User: The target is the PRD domain-containing protein from Enterococcus faecium.
Target sequence: MTESIGLASREYGFKINLVMHTAGMIERIVLNEPLTAEKEELDETVQDPFYKMLQNVIVPLEERVNLKIPLVESYYILRLIHNQLAKV
Starting binder: SKAMRIFIKLLFLFLPPLSIFIDMAISAELQEDAGDLEEAEEKTEELLEDFPDEIEEEAEEIPDDEEIDEEKAEKIAEKVEEIIKKKLQ

The predicted pose of the binder on its target:
């Protein structure tokens, strides 16, 4: 019931935020309405220490559904992680 | 609608591995434990090797009437957490 501190447990609001964010991402991909990305955002994404691990999640999903997930979406997923880390 | 139903199924396909990844990334950073990263990769592979009937059953319980509002997102989050807990057992 109660999530423990230090196990990277997520607050109630974050769980809802993740659902809403993921829904927006899927909608953009399905409707082919991709976000516009700055070069700096894309460079920051591929240099992120979590980028490789995220690709290990993203690539299998892309293969399962036969869709491409634009790199800018990885930028915003990584931003969710860093925002949570800043709260600690 | 059929389009919204497909959308909800995609949402239930994406959320468990992303949630596990985010959990493990935050845990690894706070605990500096590389083992958590390897666990996330293994759990993702296990989820994607199967598309269990349970994921489809949970997705079918979400109304497909209109866009996902906060109340619907809360219900989705609860069901996704249940799926993850079963997988981690």
């Amino acid at each position: 019931m109660t999530e423990s501190i230090g196990l990277a447990s997520r607050e109630y609001g974050f769980k809802i935020n993740l659902v809403m964010h993921t829904a927006g991402m899927i909608e953009r991909i399905v409707l082919n309405e991709p976000l516009t990305a700055e070069k700096e955002e894309l460079d920051e994404t591929v240099q992120d220490p979590f980028y490789k691990m995220l690709q290990n999640v993203i690539v299998p999903l892309e293969e399962r559904v036969n869709l491409k997930i634009p790199l800018v979406e990885s930028y915003y997923i990584l931003r969710l992680i860093h925002n949570q880390l800043a709260k600690v | 609608s059929k389009a919204m139903r497909i959308f909800i199924k995609l949402l239930f396909l994406f959320l468990p591995p992303l949630s596990i990844f985010i959990d493990m990334a935050i845990s690894a950073e706070l605990q500096e434990d590389a083992g958590d990263l390897e666990e996330a990769e293994e759990k993702t592979e296990e989820l994607l090797e199967d598309f269990p009937d349970e994921i489809e059953e949970e997705a079918e319980e979400i109304p497909d009437d209109e866009e996902i509002d906060e109340e619907k997102a809360e219900k989705i989050a609860e069901k996704v957490e249940e799926i993850i807990k079963k997988k981690l057992q």
Every structure and every effect on binding discussed here is computed from models, and none has been tested in the laboratory. First mutant: Leu11Trp, in the binder's helix 1. What does Leu11 do, and what happens?

Model: In the parent, here the starting design, Leu11 packs against the target's Thr22, Ala23 and Ile26. The substitution is predicted to be deleterious, so the parent stays. Trp11 still packs on Thr22 and Ala23, adds Val19, and its side chain hydrogen-bonds to Val19's backbone, but contact with Ile26 is gone. Nearby, the binder's Ile22 loses the target's Leu18. Probably the larger indole fits this greasy patch less well than leucine, and one hydrogen bond does not make up for it.

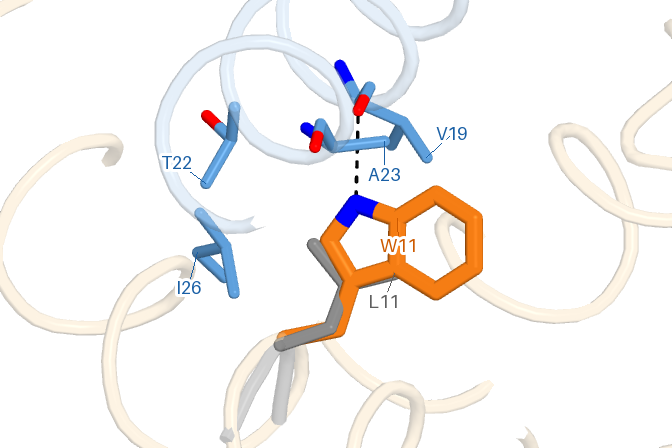
Leu11Trp, with the old side chain in gray, the new one in orange and the target's Val19, Thr22, Ala23 and Ile26 in blue. In every panel, a dashed line is a polar contact in that particular model; only those that persist from model to model count as bonds in the text.

User: Next, Ile68Arg, in a binder loop. Does Ile68 touch the target at all?

Model: Only lightly, at the target's Met20 and Ala23. The mutant underperforms the parent in silico and is dropped. Arg68 does form a salt bridge with the target's Glu27, yet this attraction of opposite charges is not enough. A likely cost is placing a charged side chain where a hydrophobic one sat beside Met20 and Ala23.

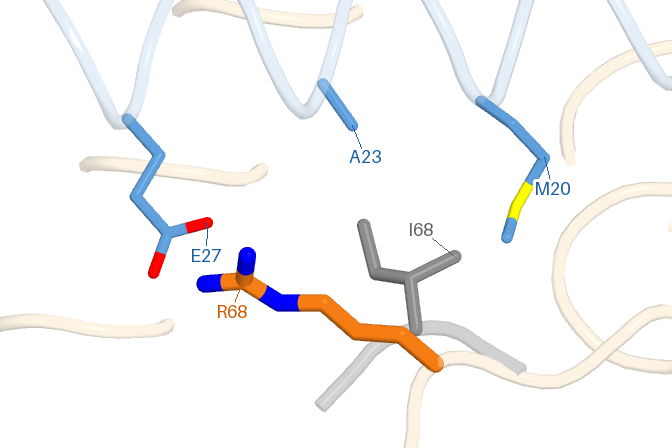
Ile68Arg beside the target's Met20, Ala23 and Glu27.

User: What about a double mutant, Gln31Leu in helix 1 with Glu81Lys in helix 4?

Model: Gln31 has no steady contact with the target. Glu81 packs on the target's Lys15 and forms a salt bridge with it. Predicted affinity decreases sharply, and the parent is kept. The model is too unsure of this complex for new contacts to be read. Lys81 would set positive charge against positive Lys15, a plausible problem, but the pair was not split, so Leu31 may share the blame.

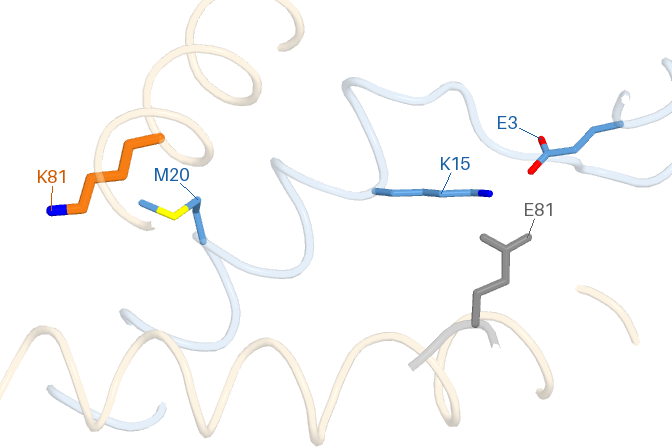
Glu81Lys laid onto the parent's pose, near the target's Glu3, Lys15 and Met20.

User: Now Phe21Ala in helix 1 together with Gly35Ile in a loop. What do those positions do beforehand?

Model: Phe21 packs on the target's Met53, Leu54, Val57 and Ile81, while Gly35 has no steady target contact. This mutant is predicted to bind better, so Ala21 and Ile35 both carry forward into a new parent. Ala21 keeps only Met53 and Val57, and Ile35 now packs on Phe50 and Met53. One reading is that the hydrophobic contact gained at 35 offsets what the smaller residue gives up at 21. The two changes came together, so neither can be credited alone.

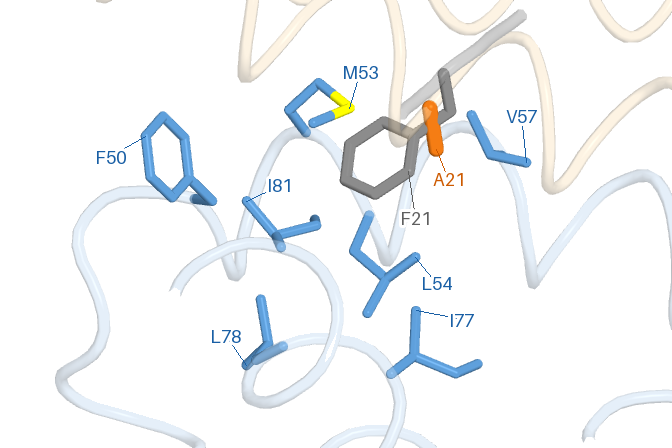
Phe21Ala near the target's Phe50, Met53, Leu54, Val57, Ile77, Leu78 and Ile81.

User: On that parent, consider Phe7Lys with Asp23Trp, both in helix 1.

Model: Phe7 packs on the target's Ala23, Ile26 and Glu27; Asp23 rests against Ile5 and Gly6. Predicted binding is greatly reduced, and the parent is unchanged. Lys7 gains a salt bridge with Glu27 but loses the packing on Ala23 and Ile26, and Trp23 finds no steady target contact. Trading an aromatic ring for a charge among hydrophobic neighbors probably hurts, though the share of each substitution is unknown.

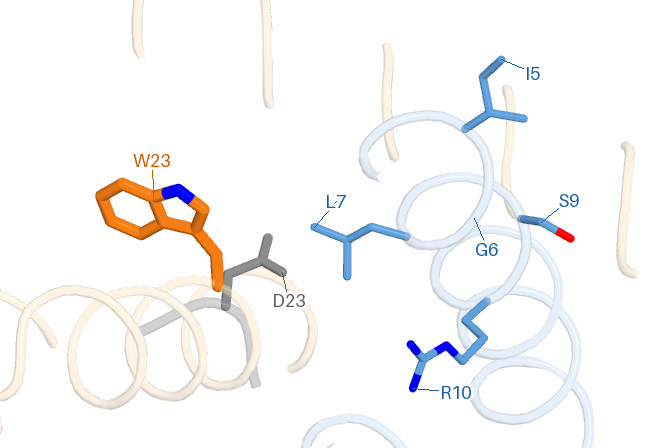
Asp23Trp near the target's Ile5, Gly6, Leu7, Ser9 and Arg10.

User: Back to position 11, this time with Leu11Gln. Could a polar side chain work there?

Model: Leu11 still sits on the target's Thr22, Ala23 and Ile26. The mutant is predicted to bind much worse, so leucine remains. No reliable pose emerges from which to read Gln11's contacts. Glutamine is polar, and this patch is largely hydrophobic, which likely explains the loss. Together with Leu11Trp, this suggests that both greasiness and size matter here.

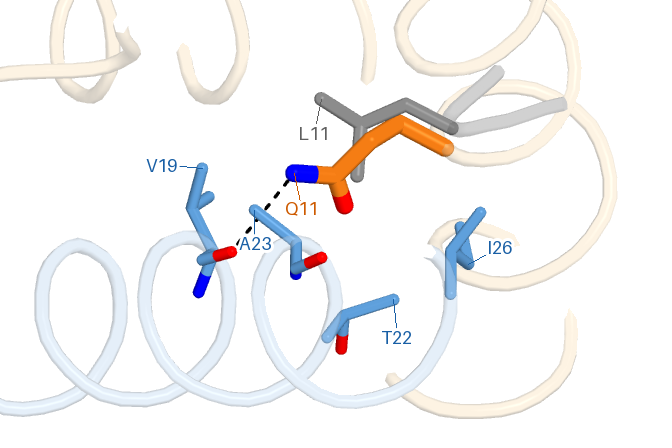
Leu11Gln at the target's Val19, Thr22, Ala23 and Ile26.

User: Then Phe14Leu plus Asp23Ser, again in helix 1?

Model: Phe14 is among the binder's best-connected residues, packing on the target's Thr22, Met25, Ile26, Leu61, Val65 and Ile69. Asp23 touches Ile5 and Gly6. In silico, the double mutant falls far short of the parent, which is retained. Its modeled interface is too uncertain to describe. Leucine is smaller than phenylalanine and may fill this broad hydrophobic site less completely, but the change at 23 could also contribute.

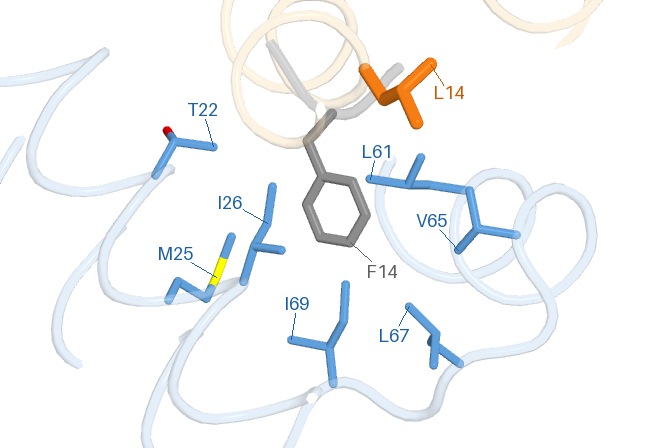
Phe14Leu laid onto the parent's pose, among the target's Thr22, Met25, Ile26, Leu61, Val65, Leu67 and Ile69.

User: How about Ala21Pro in helix 1 with Glu74Phe in helix 4?

Model: Ala21 packs on the target's Met53 and Val57, and Glu74 both packs on and hydrogen-bonds to Tyr12. The combination is predicted to be strongly deleterious; neither substitution is kept. Again the prediction is too unsure to show what replaces those contacts. Proline tends to disrupt helices, and phenylalanine cannot offer glutamate's side-chain hydrogen bond, so either change might be responsible.

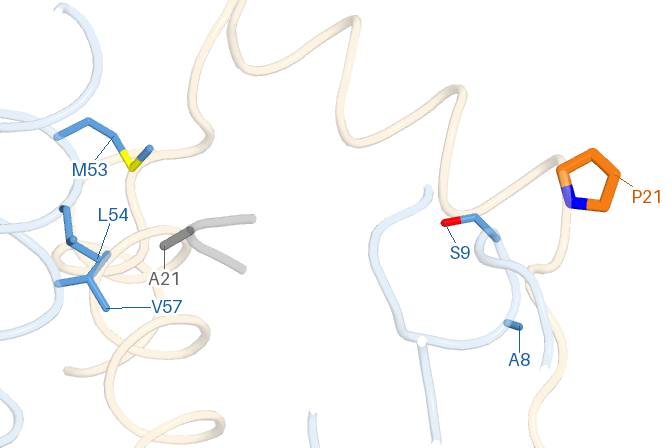
Ala21Pro laid onto the parent's pose, near the target's Ala8, Ser9, Met53, Leu54 and Val57.

User: Suppose Ile20Met in helix 1 is paired with Ile35Trp in the loop.

Model: Ile20 makes no steady target contact, whereas Ile35 packs on the target's Phe50 and Met53. Predicted affinity decreases, leaving the parent in place. Met20 remains without a steady contact and Trp35 loses both of its predecessor's. Elsewhere the binder's Ser19 and Asp23 gain polar contacts with the target's Lys15, but these do not rescue the mutant. Tryptophan's bulk may not suit position 35, though Met20 cannot be excluded as a cause.

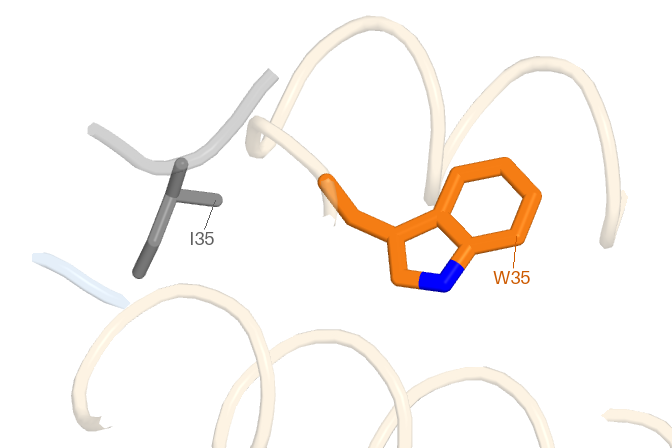
Ile35Trp, with the old binder laid onto the new pose and no target residue close enough to be drawn.

User: Try a gentler pair in helix 1: Ala25Ile and Leu30Ile.

Model: Ala25 packs on the target's Phe50 and Ile81, and Leu30 packs on Val88. The result is predicted to be neutral, so the parent keeps its alanine and leucine. Ile25 holds both contacts and adds Met53; Ile30 still meets Val88. Other contacts shift in both directions around them. All the side chains stay hydrophobic, which fits the small net effect, although opposing effects of the two changes could be hidden.

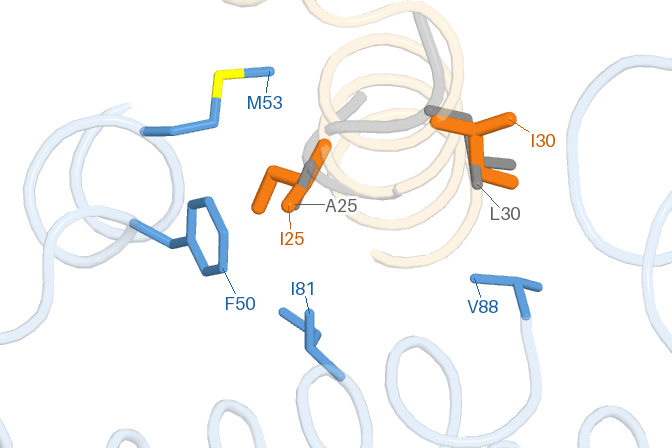
Ala25Ile and Leu30Ile near the target's Phe50, Met53, Ile81 and Val88.

User: And Leu15Ser in helix 1 with Glu74Asp in helix 4?

Model: Leu15 packs on the target's Leu18, Val19 and Thr22, while Glu74 packs on and hydrogen-bonds to Tyr12. Predicted binding drops steeply, and the parent stands. The modeled pose is not dependable enough to list new contacts. Serine is small and polar, so losing leucine's hydrophobic surface is a reasonable suspect; aspartate's shorter side chain could also matter.

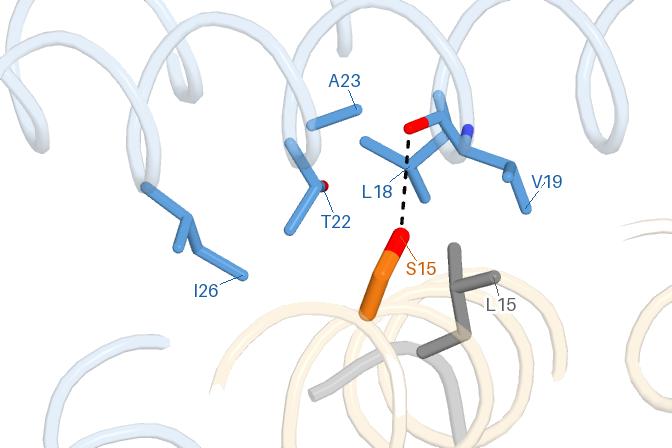
Leu15Ser near the target's Leu18, Val19, Thr22, Ala23 and Ile26.

User: Return to position 25, now with Ala25Phe alone.

Model: Ala25 sits against the target's Phe50 and Ile81. The mutant is predicted to bind far worse than the parent and is not adopted. Surprisingly, Phe25 keeps both contacts and gains Met53, the same set seen for Ile25 in the neutral pair. Local contacts therefore don't explain the loss. Phenylalanine's greater bulk may be the difference, since packing by Leu18, Ala21 and Phe14 elsewhere in the binder is also partly lost.

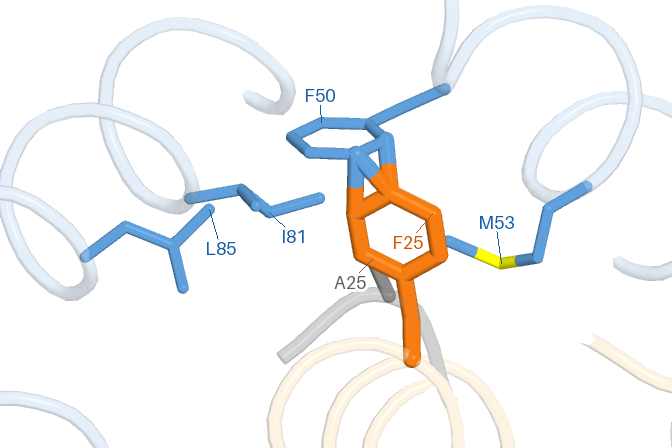
Ala25Phe near the target's Phe50, Met53, Ile81 and Leu85.

User: In helix 2, what does Leu37Asn do?

Model: Leu37 packs on the target's Lys52 and Met53, and its backbone hydrogen-bonds to Asn56. The substitution outperforms the parent in silico, so Asn37 joins Ala21 and Ile35 in the new parent. Asn37 retains all those contacts, and its side chain adds a hydrogen bond to Met53's backbone. That extra polar contact probably helps, and because this is a single substitution, the gain belongs to it.

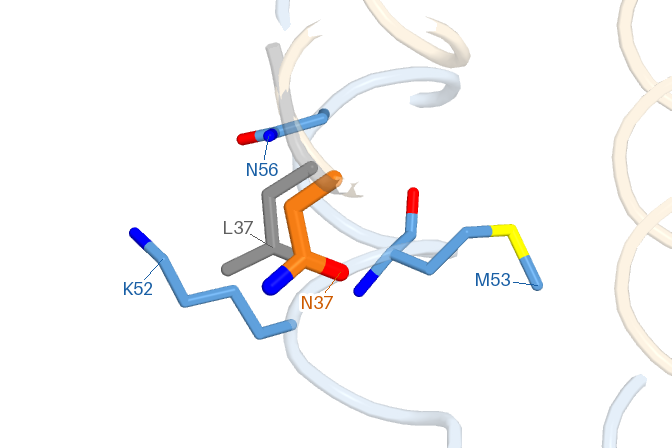
Leu37Asn beside the target's Lys52, Met53 and Asn56.

User: With that parent, take Leu13Phe in helix 1 and Ile76Tyr in helix 4.

Model: Leu13 packs on the target's Val65, and Ile76 on Val19. The pair is predicted to be markedly deleterious, and the parent is preserved. Phe13 keeps Val65 and adds Arg64, but Tyr76 makes only marginal contact with Val19. The larger, more polar tyrosine may suit that spot poorly, yet the two effects cannot be separated.

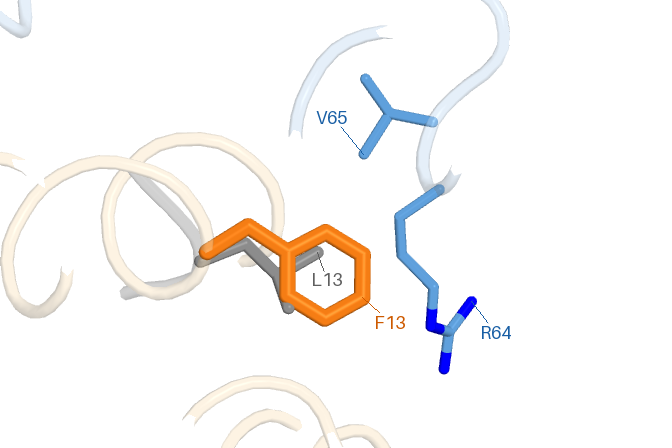
Leu13Phe near the target's Arg64 and Val65.

User: What of Ser19Met in helix 1 with Ile68Glu in the loop?

Model: Both start with slight contacts: Ser19 with the target's Leu18, Ile68 with Met20. Predicted affinity falls heavily, so the parent remains. Met19 packs more fully on Leu18, while Glu68 has no steady target contact. The gain at 19 evidently does not rescue the mutant. Losing a hydrophobic side chain at 68 is a possible cause, but this pair alone cannot prove it.

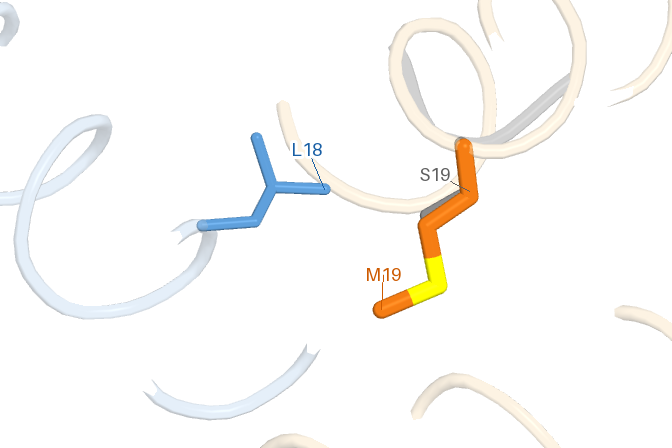
Ser19Met beside the target's Leu18.

User: Next is Glu29Leu in helix 1. Wouldn't leucine suit a hydrophobic neighbor?

Model: Glu29 packs on the target's Leu85, so the idea sounds reasonable. Even so, the mutant greatly underperforms the parent, and glutamate stays. The model settles on no trustworthy arrangement for Leu29, and the known contacts do not explain the size of the loss.

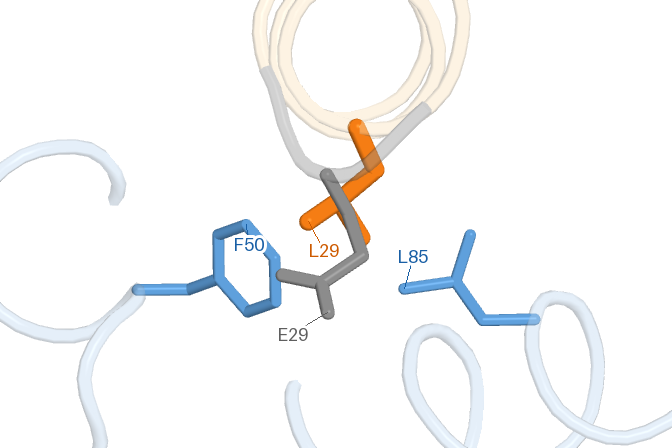
Glu29Leu near the target's Phe50 and Leu85.

User: Finally for position 68, what does Ile68Glu do by itself?

Model: Ile68 just grazes the target's Met20. Predicted binding is severely reduced, and isoleucine is kept. Glu68 has no steady target contact, and the binder's Ala73 also stops packing on Met20. So this substitution is enough for a large loss without Ser19Met. Since Arg68 also does worse despite its salt bridge, the likely issue is replacing a hydrophobic residue with a charged one, whatever the sign.

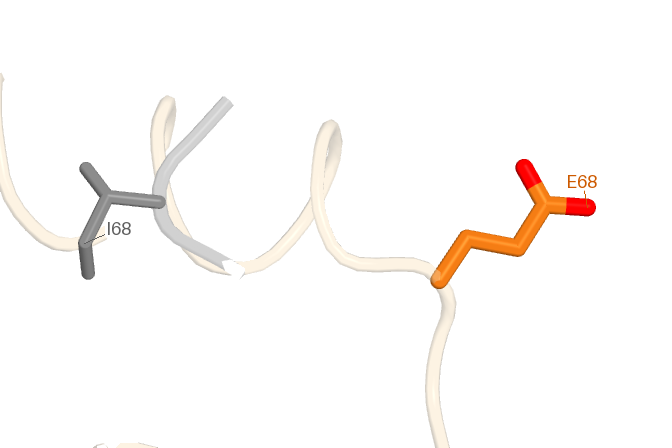
Ile68Glu, with the old binder laid onto the new pose and no target residue close enough to be drawn.

User: Which design ends up best?

Model: The parent carrying Phe21Ala, Gly35Ile and Leu37Asn, which is predicted to bind better than the starting binder.
Best design: SKAMRIFIKLLFLFLPPLSIAIDMAISAELQEDAIDNEEAEEKTEELLEDFPDEIEEEAEEIPDDEEIDEEKAEKIAEKVEEIIKKKLQ

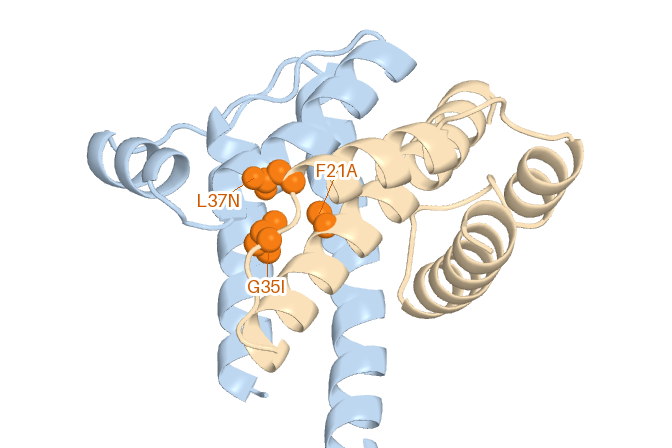
The whole final complex, with the target in pale blue, the binder in pale orange and the side chains at Ala21, Ile35 and Asn37 as orange spheres.

User: So what does this target want from a binder?

Model: The predictions favor a hydrophobic helix 1 laid along the target's greasy surface. Leu11 is the clearest case: both tryptophan and glutamine do worse there. Phe7, Leu13, Phe14 and Leu15 line the same face, and keeping them looks prudent, though they were changed only in pairs. Position 25 favors a modest side chain: alanine works, isoleucine is tolerated alongside Ile30, and phenylalanine is not.

Around the target's Phe50 and Met53, Ala21 with Ile35 is favored as a pair, while Trp35 looks doubtful. At 37, asparagine is favored for adding a hydrogen bond without giving up packing. Ile68 should stay hydrophobic despite its slight contact, as both charges tried there do worse.

At the edges, Glu81 matches the target's positive Lys15 and Glu74 hydrogen-bonds to Tyr12; both seem worth keeping, although their changes were never isolated. Glu29 is also best left alone, for reasons the contacts don't reveal. What the predictions warn against most is putting polar or charged residues into the hydrophobic face, adding bulk where space seems limited, and assuming that one new contact will repay what a substitution removes.